# Designing a minibinder against a C2 domain-containing protein

The target is a C2 domain-containing protein from Rotaria magnacalcarata.

Target sequence: MILTILFFFRKSTHGINIGQVEIEAAYWPSRQQLSLTIVRVNHLQSERLLIAPETYIEIVFQSPFDIYETKRTKVADRSFNPRFDEEFIFQIPETITFSDTTTDLIFLEKSSLHHHPVVLGVLTLSKHTDWFPVRKFWTDVAENPGIKLKDRFLFEGSIYD

Starting binder sequence: MSSESDVVELVKEFLRRRNRRYASFERQEELARGSNNREQQRLLARAKRRMEEQDRRDRRALARALRQ

This is the structural model for those sequences.
Amino acid sequence: MILTILFFFRKSTHGINIGQVEIEAAYWPSRQQLSLTIVRVNHLQSERLLIAPETYIEIVFQSPFDIYETKRTKVADRSFNPRFDEEFIFQIPETITFSDTTTDLIFLEKSSLHHHPVVLGVLTLSKHTDWFPVRKFWTDVAENPGIKLKDRFLFEGSIYD
Amino acid sequence: MSSESDVVELVKEFLRRRNRRYASFERQEELARGSNNREQQRLLARAKRRMEEQDRRDRRALARALRQ
């Protein structure tokens, strides 16, 4: 049990910051596509992480009712500031309005000491989230088709206290 | 099923359940916005408390499952 600390932050109440993910997103209605680029995570920090981890991000594109696609980045080399620079294209079902979609990012550590990954944090890109900056970002992507919008967001850390 | 798959799937299901609850609540809130009915506002407040309690339950269950 040396290994797994699950952190979800909402305005960190634990003094631990998992880092900021830098992303770009563009909605292309003529192609019915979302373009999402995972650029990097900056300032990965945790009391548990004494050495830099190998990390990756799992991406779940969905609605509240159906998962449409799941994709994942390559595993980044050990770094407290991993860089991914990977673009993902998601197909939006014809029956769904883009603004109703949700994209979950799951930030994971690949552990050589365990048979399973460690969840470092999560981020929900949605108009339904209770975090205004993220809600605004997803709404802006929907309302500005054909424009790549960039932003940086803290992952949610611990949700237990 | 591998332990790698198990961890990620547990988190995905937790997030999926949360996303569904928030979407459902927003729809109720939208419908209530067209009304200044005190009864509808009371029902909305109750629904919000239920949503928050279920979120707490799900977080505890996820924590327990991940400690295995």
């Amino acid at each position: 049990m040396i290994l797994t600390i699950l952190f979800f932050f909402r305005k960190s109440t634990h003094g631990i910051n998992i880092g900021q993910v830098e992303i770009e997103a563009a909605y292309w209605p003529s192609r019915q596509q979302l373009s999402l680029t995972i650029v990097r995570v900056n300032h990965l920090q945790s009391e548990r992480l004494l050495i830099a981890p190998e990390t990756y991000i799992e991406i779940v594109f969905q609605s509240p009712f159906d998962i449409y696609e799941t994709k994942r980045t390559k595993v980044a080399d050990r770094s407290f500031n991993p860089r991914f620079d990977e673009e993902f294209i998601f197909q939006i079902p014809e029956t769904i309005t883009f603004s109703d979609t949700t994209t979950d990012l799951i930030f994971l550590e690949k552990s050589s000491l365990h048979h399973h990954p460690v969840v470092l944090g999560v981020l929900t890109l949605s108009k339904h989230t209770d975090w205004f900056p993220v809600r605004k970002f997803w709404t802006d992507v929907a309302e500005n088709p054909g424009i790549k919008l960039k932003d940086r967001f803290l992952f949610e850390g611990s949700i237990y206290d | 099923m591998s332990s790698e798959s198990d961890v990620v799937e547990l988190v995905k299901e937790f997030l999926r359940r949360r996303n569904r609850r928030y979407a459902s609540f927003e729809r109720q809130e939208e419908l209530a916005r067209g009304s200044n009915n005190r009864e509808q506002q009371r029902l909305l407040a109750r629904a919000k408390r239920r949503m928050e309690e279920q979120d707490r339950r799900d977080r505890r269950a996820l924590a327990r499952a991940l400690r295995q």

Every structure and outcome described here is computed, and none is measured.

## 1. Positions 59 and 62

Glutamate in place of Arg59 and asparagine in place of Leu62 are strongly disfavored by the calculation, which finds no reliable pose. In the starting binder, the first template, these second-helix residues rest on the target: Arg59 on Ile159, and Leu62 on Leu6 and Phe8. Shorter, polar side chains probably cover these hydrophobic groups poorly.

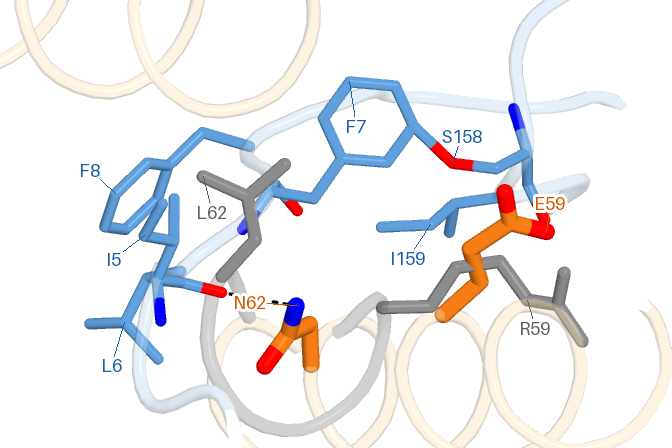
Glutamate in place of Arg59 and asparagine in place of Leu62 near target Leu6, Phe8 and Ile159, with old side chains gray, new ones orange and target residues blue. Only one of the repeated predictions is pictured each time, with dashes for its possible hydrogen bonds; the discussion ignores those that don't recur across predictions.

## 2. Positions 15 and 62

The calculation strongly disfavors glutamate in place of Leu15 with tyrosine in place of Leu62, again without a dependable pose. Leu15, in the binder's first helix, lies against target Asp104, Ile106 and Val122. Glutamate would bury a charge among hydrophobic groups and beside another carboxylate, a likely penalty, although the bulkier tyrosine may contribute.

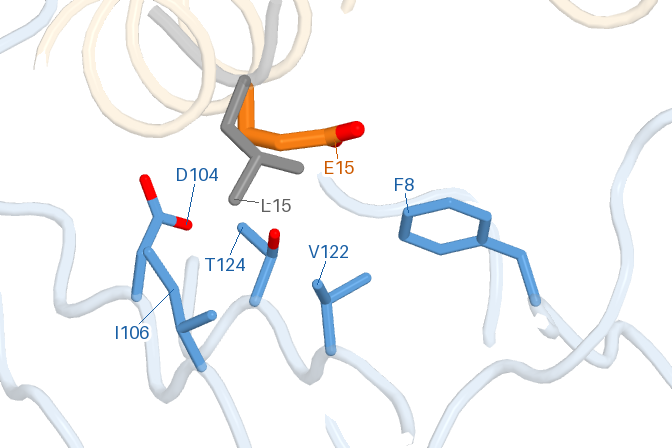
Glutamate in place of Leu15, overlaid on the template's pose near target Asp104, Ile106 and Val122.

## 3. Positions 22 and 48

Glutamine in place of Tyr22 and glutamate in place of Lys48 are favored by the calculation, and this variant becomes the template. The tyrosine rests on target His128, whereas the glutamine only grazes His128 and Thr129. Position 48 makes no lasting contact in either form. Binder Leu62 gains packing against target Ile159, but the contacts do not clearly explain the improvement.

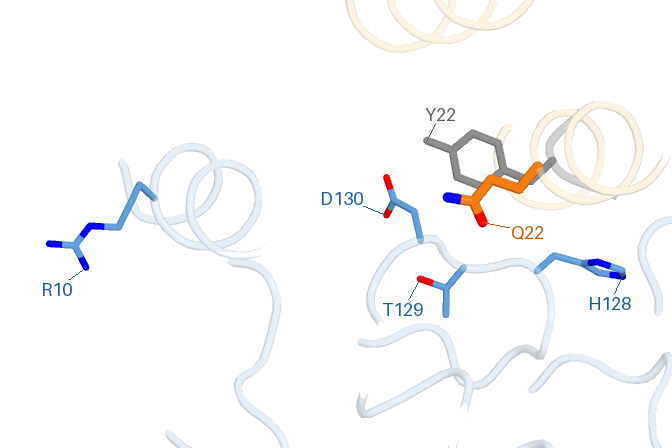
Glutamine in place of Tyr22, near target His128 and Thr129.

## 4. Positions 7, 12, 18 and 62

This step puts isoleucine in place of both Val7 and Lys12, serine in place of Arg18 and phenylalanine in place of Leu62, and is heavily disfavored by the calculation. The binder shifts. Ile7 keeps target His116 but loses Pro117, Ile12 keeps Val60 but cannot hydrogen-bond to Thr70, and Phe62 meets Phe8 instead of Ile159. Ser18 gives up the arginine's hydrogen bond to target Thr124 and salt bridge to Glu156. Losing these long, polar side chains plausibly outweighs the new contacts of binder Arg16.

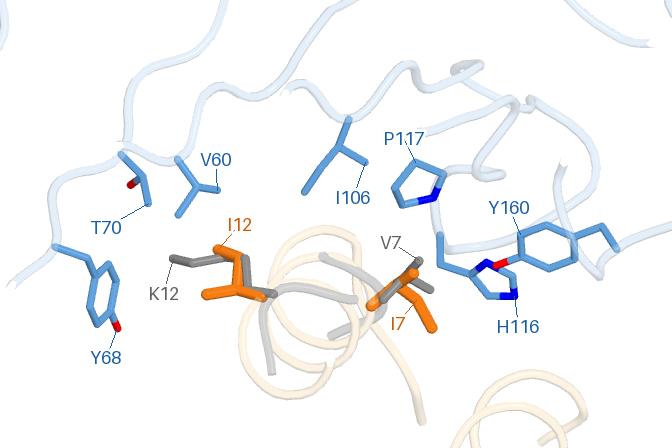
Isoleucine in place of Lys12 and of Val7, near target Val60, Thr70, His116 and Pro117.

## 5. Positions 7 and 66

With asparagine in place of Val7 and valine in place of Leu66, the calculation is essentially indifferent, and the template stays. Asn7 merely brushes target Pro117, where valine leans on both His116 and Pro117, while Val66 preserves the contact with target Tyr160. Binder Lys12 exchanges its hydrogen bond to target Thr70 for a salt bridge with Glu58. Both mutated sites seem to allow some latitude.

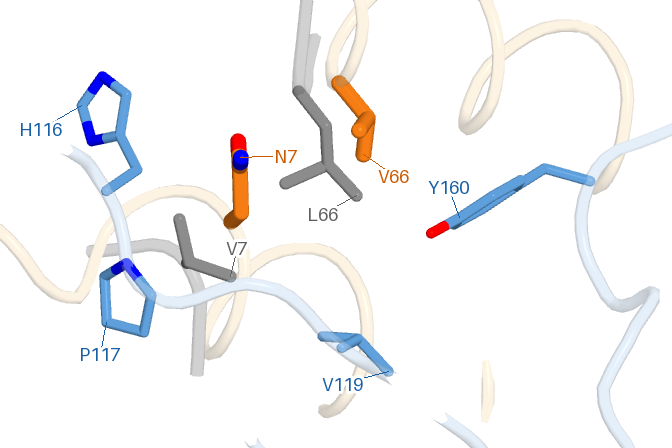
Asparagine in place of Val7 and valine in place of Leu66, near target His116, Pro117 and Tyr160.

## 6. Positions 23 and 63

Leucine in place of Ala23 and methionine in place of Ala63 are disfavored by a wide margin. Met63 still touches target Tyr160, but Leu23 retains only His128 of the alanine's partners, target Pro64 and His128. Binder Arg20 also loses its hydrogen bond to the Pro64 backbone. One or both alanines may occupy spaces too tight for a larger group.

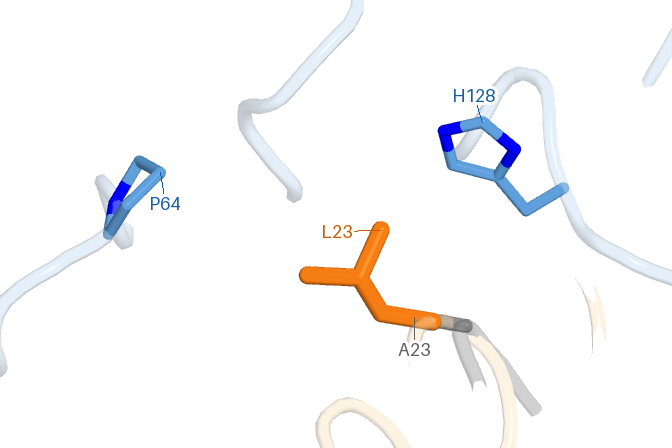
Leucine in place of Ala23, near target Pro64 and His128.

## 7. Positions 20, 22, 63 and 66

The calculation disfavors histidine in place of Arg20, valine in place of Ala63, and phenylalanine in place of both Gln22 and Leu66. His20 only skims target Pro64, losing the arginine's hydrogen bond to its backbone, while Phe22 settles on His128. The pose changes, and Val63 and Phe66 leave target Tyr160 for Thr4 and Ile5, respectively. The added bulk may draw the second helix toward a less suitable surface.

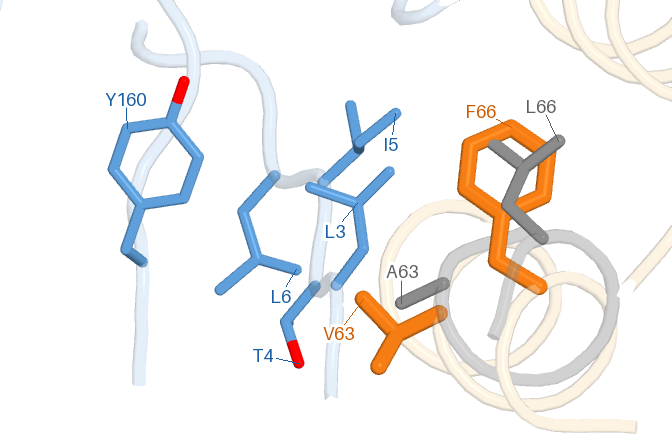
Phenylalanine in place of Leu66 and valine in place of Ala63, near target Thr4, Ile5 and Tyr160.

## 8. Positions 25 and 26

Tyrosine in place of Phe25 and aspartate in place of Glu26 are favored by the calculation and carried forward as the new template. Neither aromatic residue touches the target consistently. Asp26, like the glutamate, packs against target His128 and hydrogen-bonds to it. The shorter side chain may adjust how the helix sits, since binder Ser2 now reaches target His116 and binder Val11 reaches Ile159, although binder Arg20 loses its bond to the Pro64 backbone. Neither mutation can be credited alone.

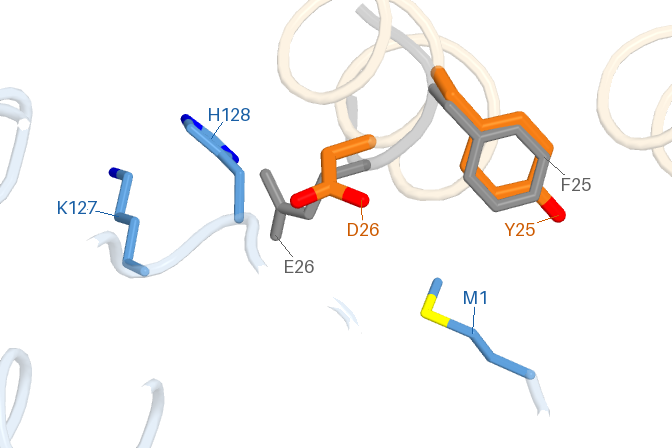
Aspartate in place of Glu26 and tyrosine in place of Phe25, near target Lys127 and His128.

## 9. Positions 8, 22, 25 and 62

Asparagine in place of both Val8 and Gln22, methionine in place of Tyr25 and isoleucine in place of Leu62 are strongly disfavored, leaving no credible pose. Gln22 and Tyr25 make little or no contact in the template. Val8, however, sits against target Glu58 and Leu108, and Leu62 against Ile159 and Tyr160. A polar group at the former site or altered branching at the latter is the likelier cause.

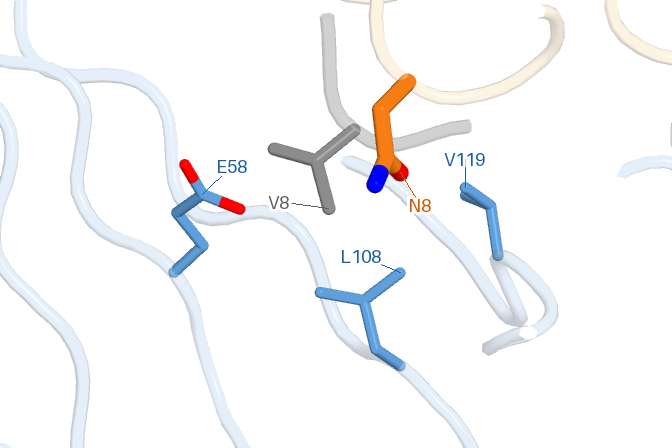
Asparagine in place of Val8, near target Glu58, Leu108 and Val119.

## 10. Positions 14 and 18

The calculation weighs heavily against leucine in place of Phe14 with glycine in place of Arg18, and cannot place the binder with confidence. Phe14 rests on target Ile159, which leucine may not reach. Glycine removes the arginine's links to target Thr124 and Glu156 and also tends to destabilize helices. As in step 4, losing Arg18 accompanies a large setback.

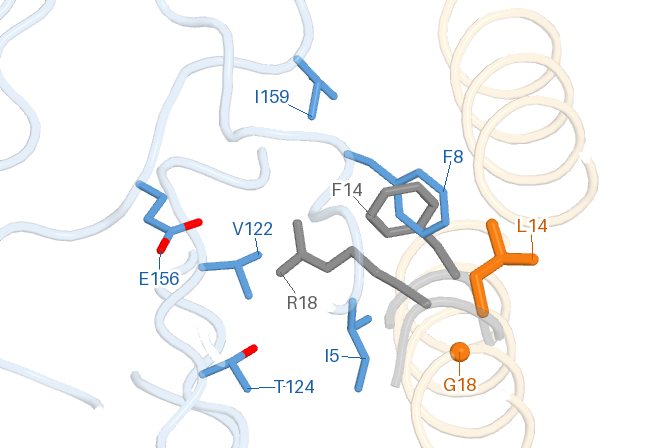
Glycine in place of Arg18 and leucine in place of Phe14, near target Thr124, Glu156 and Ile159.

## 11. Positions 2, 30, 56 and 63

Leucine in place of Ser2, aspartate in place of Glu30, glutamate in place of Arg56 and glycine in place of Ala63 are favored by the calculation, giving a new template. Leu2, in the binder's N-terminal loop, offers target His116 a larger nonpolar surface, and binder Met1 joins it there. Positions 30 and 56 remain without stable contacts.

Gly63 only lightly touches target Tyr160 and Asp161, where alanine packs on Tyr160. Removing the methyl group may make room for the target's C-terminus: binder Arg59 trades a salt bridge with Glu156 for one with Asp161, and their backbones hydrogen-bond. These gains appear to outweigh lost packing between binder Val8 and target Leu108, and between binder Val11 and target Ile159. No single mutation is isolated.

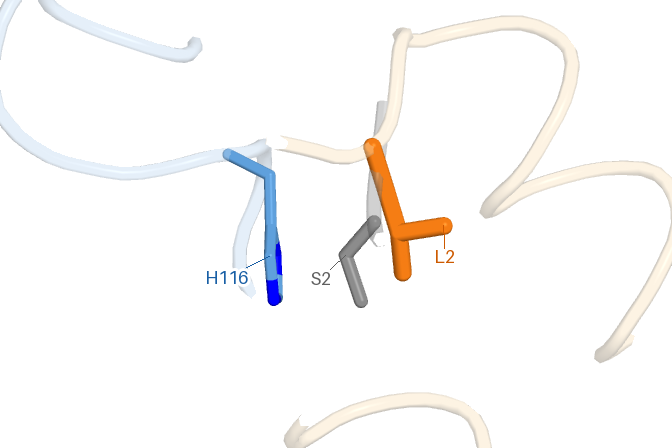
Leucine in place of Ser2, near target His116.

## 12. Positions 28 and 38

Arginine in place of Gln28 and glutamate in place of Arg38 are neither favored nor disfavored, so the template is kept. Neither position engages the target steadily before or after, which probably explains why the altered charges matter so little.

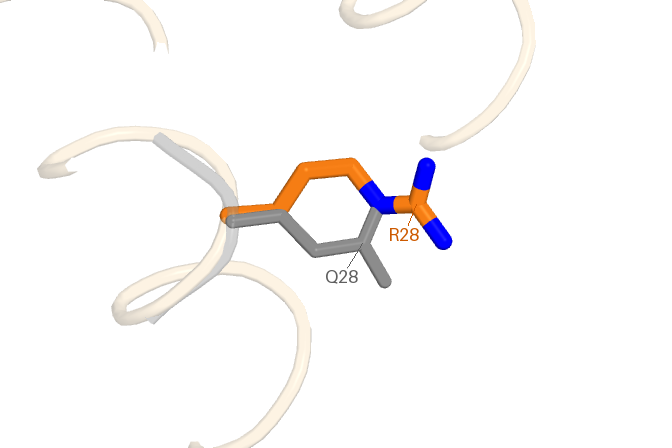
Arginine in place of Gln28, with no target residue close enough to be drawn.

## 13. Positions 2, 11, 14 and 22

Phenylalanine in place of Leu2, leucine in place of Phe14 and isoleucine in place of both Val11 and Gln22 are sharply disfavored by the calculation. Ile11 and Ile22 stay on target Ile106 and His128, but Phe2 leaves His116 and Leu14 leaves Ile159. In the displaced pose, binder Arg18 pairs with target Asp104 instead of Glu156, binder Asn19 loses Asp104, and binder Leu15 loses Val122. Together with step 10, this suggests that position 14 benefits from the aromatic ring's reach.

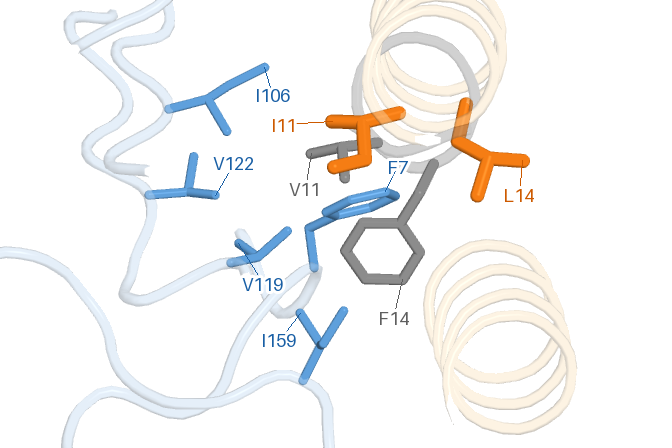
Isoleucine in place of Val11 and leucine in place of Phe14, near target Ile106, Val122 and Ile159.

## 14. Positions 2, 4, 19 and 22

The calculation disfavors glutamate in place of both Leu2 and Gln22, aspartate in place of Glu4 and leucine in place of Asn19. Glu22 keeps target His128, but Glu2 and binder Met1 lose His116. Asp4 still touches target Pro117 yet seems too short for the salt bridge with Arg72. Leu19 gives up the hydrogen bond to target Asp104 and lies against Gln62, Ser63, Pro64 and Thr102. That broader packing, even with new hydrogen bonds from binder Arg16, apparently does not compensate.

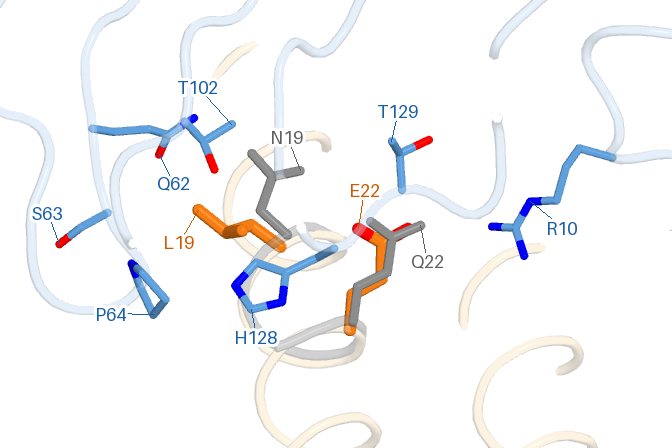
Leucine in place of Asn19 and glutamate in place of Gln22, near target Gln62, Pro64, Thr102 and His128.

## 15. Positions 1, 4, 23 and 59

Leucine in place of Met1, isoleucine in place of both Glu4 and Ala23, and phenylalanine in place of Arg59 are strongly disfavored, and no trustworthy pose emerges. Met1 covers target His115 and His116 in the template, and leucine might do likewise. The other mutations look costlier: Ile4 cannot form a salt bridge with target Arg72, Ile23 may crowd target Pro64 and His128, and Phe59 lacks the charge that pairs with target Asp161.

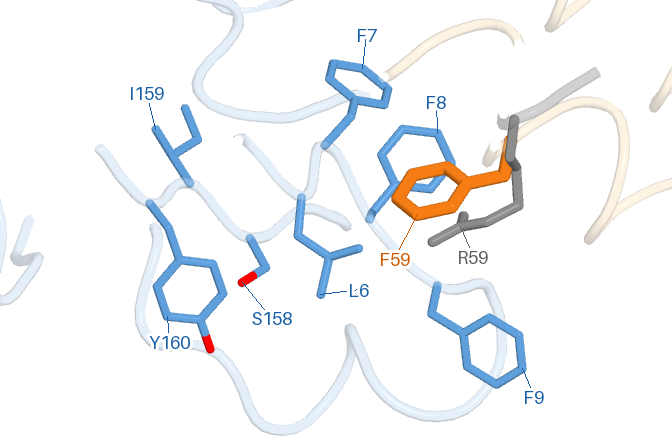
Phenylalanine in place of Arg59, near target Ser158, Ile159 and Tyr160.

## 16. Positions 26 and 27

Serine in place of Asp26 and glutamate in place of Arg27 leave the calculation's verdict about the same, and are not carried forward. Ser26 preserves both the packing and the hydrogen bond with target His128, suggesting that a polar group suffices without a charge. Position 27 has no persistent contact either way. Binder Arg59 comes near the like-charged target Arg10, with no evident net cost.

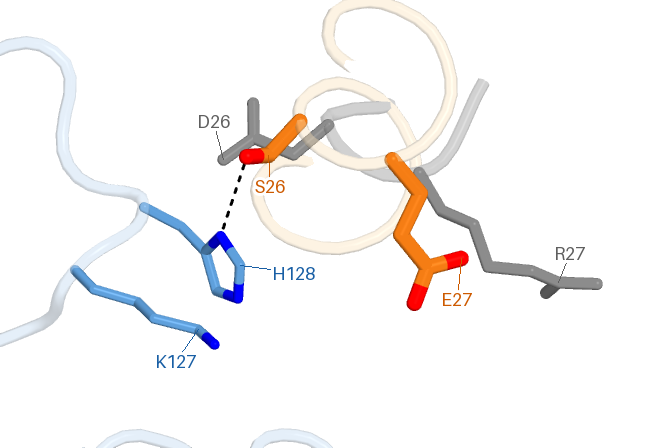
Serine in place of Asp26 and glutamate in place of Arg27, near target Lys127 and His128.

## 17. Positions 1, 4, 19 and 66

Phenylalanine in place of Met1, lysine in place of Glu4, isoleucine in place of Asn19 and valine in place of Leu66 are heavily disfavored by the calculation, with no well-defined pose. Lys4 would face target Arg72 with a like charge, and Ile19 cannot donate the hydrogen bond to target Asp104. These seem the likeliest causes, though Phe1 may also fit poorly against target His115 and His116. Val66, at the site facing target Tyr160, is tolerated in step 5 on an earlier template.

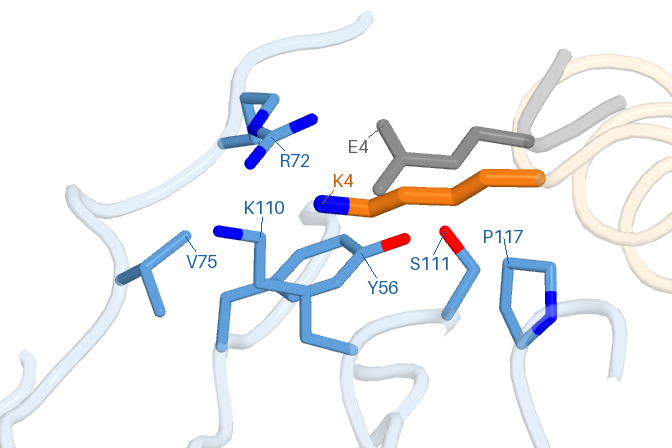
Lysine in place of Glu4, overlaid on the template's pose near target Arg72, Lys110 and Pro117.

## The resulting design and what the target prefers

The best design is the template from step 11, which combines the mutations of steps 3, 8 and 11. The calculation favors it strongly over the starting binder and models its interface with confidence.

Final binder sequence: MLSESDVVELVKEFLRRRNRRQASYDRQEDLARGSNNREQQRLLARAERRMEEQDERDRRALGRALRQ

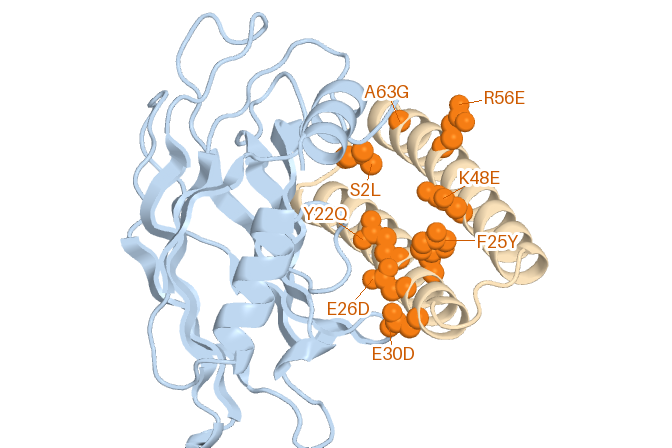
The final complex, with the target pale blue, the binder pale orange and side chains that differ from the start as orange spheres.

Because mutations come in groups, the preferences of individual positions are inferences. The predictions favor a first helix that lays nonpolar side chains on the target's strands: Val8 against Glu58, Val11 against Ile106, and Leu15 against Ile106 and Val122. Nearby, binder Phe14 and Leu62 cover target Ile159, and Leu62 and Leu66 cover Tyr160. Binder Met1 and Leu2 add nonpolar contact at target His116.

Around this packing, the predictions favor polar side chains of matching charge and reach. Binder Glu4 pairs with target Arg72, Lys12 with Thr70, Arg18 with Glu156, Asn19 with Asp104, and Arg59 with Asp161. Binder position 26 accepts aspartate, glutamate or serine as a hydrogen-bonding partner for target His128, and positions 23 and 63 do best when small.

The changes to avoid, according to the predictions, are polar groups at binder positions 8 and 15, replacement of Phe14 or Leu62, added bulk at 23 or 63, and loss of the polar pairings, even in exchange for more packing. Charge changes at positions 27, 28 and 38, which make no sustained contact with the target, appear to matter little.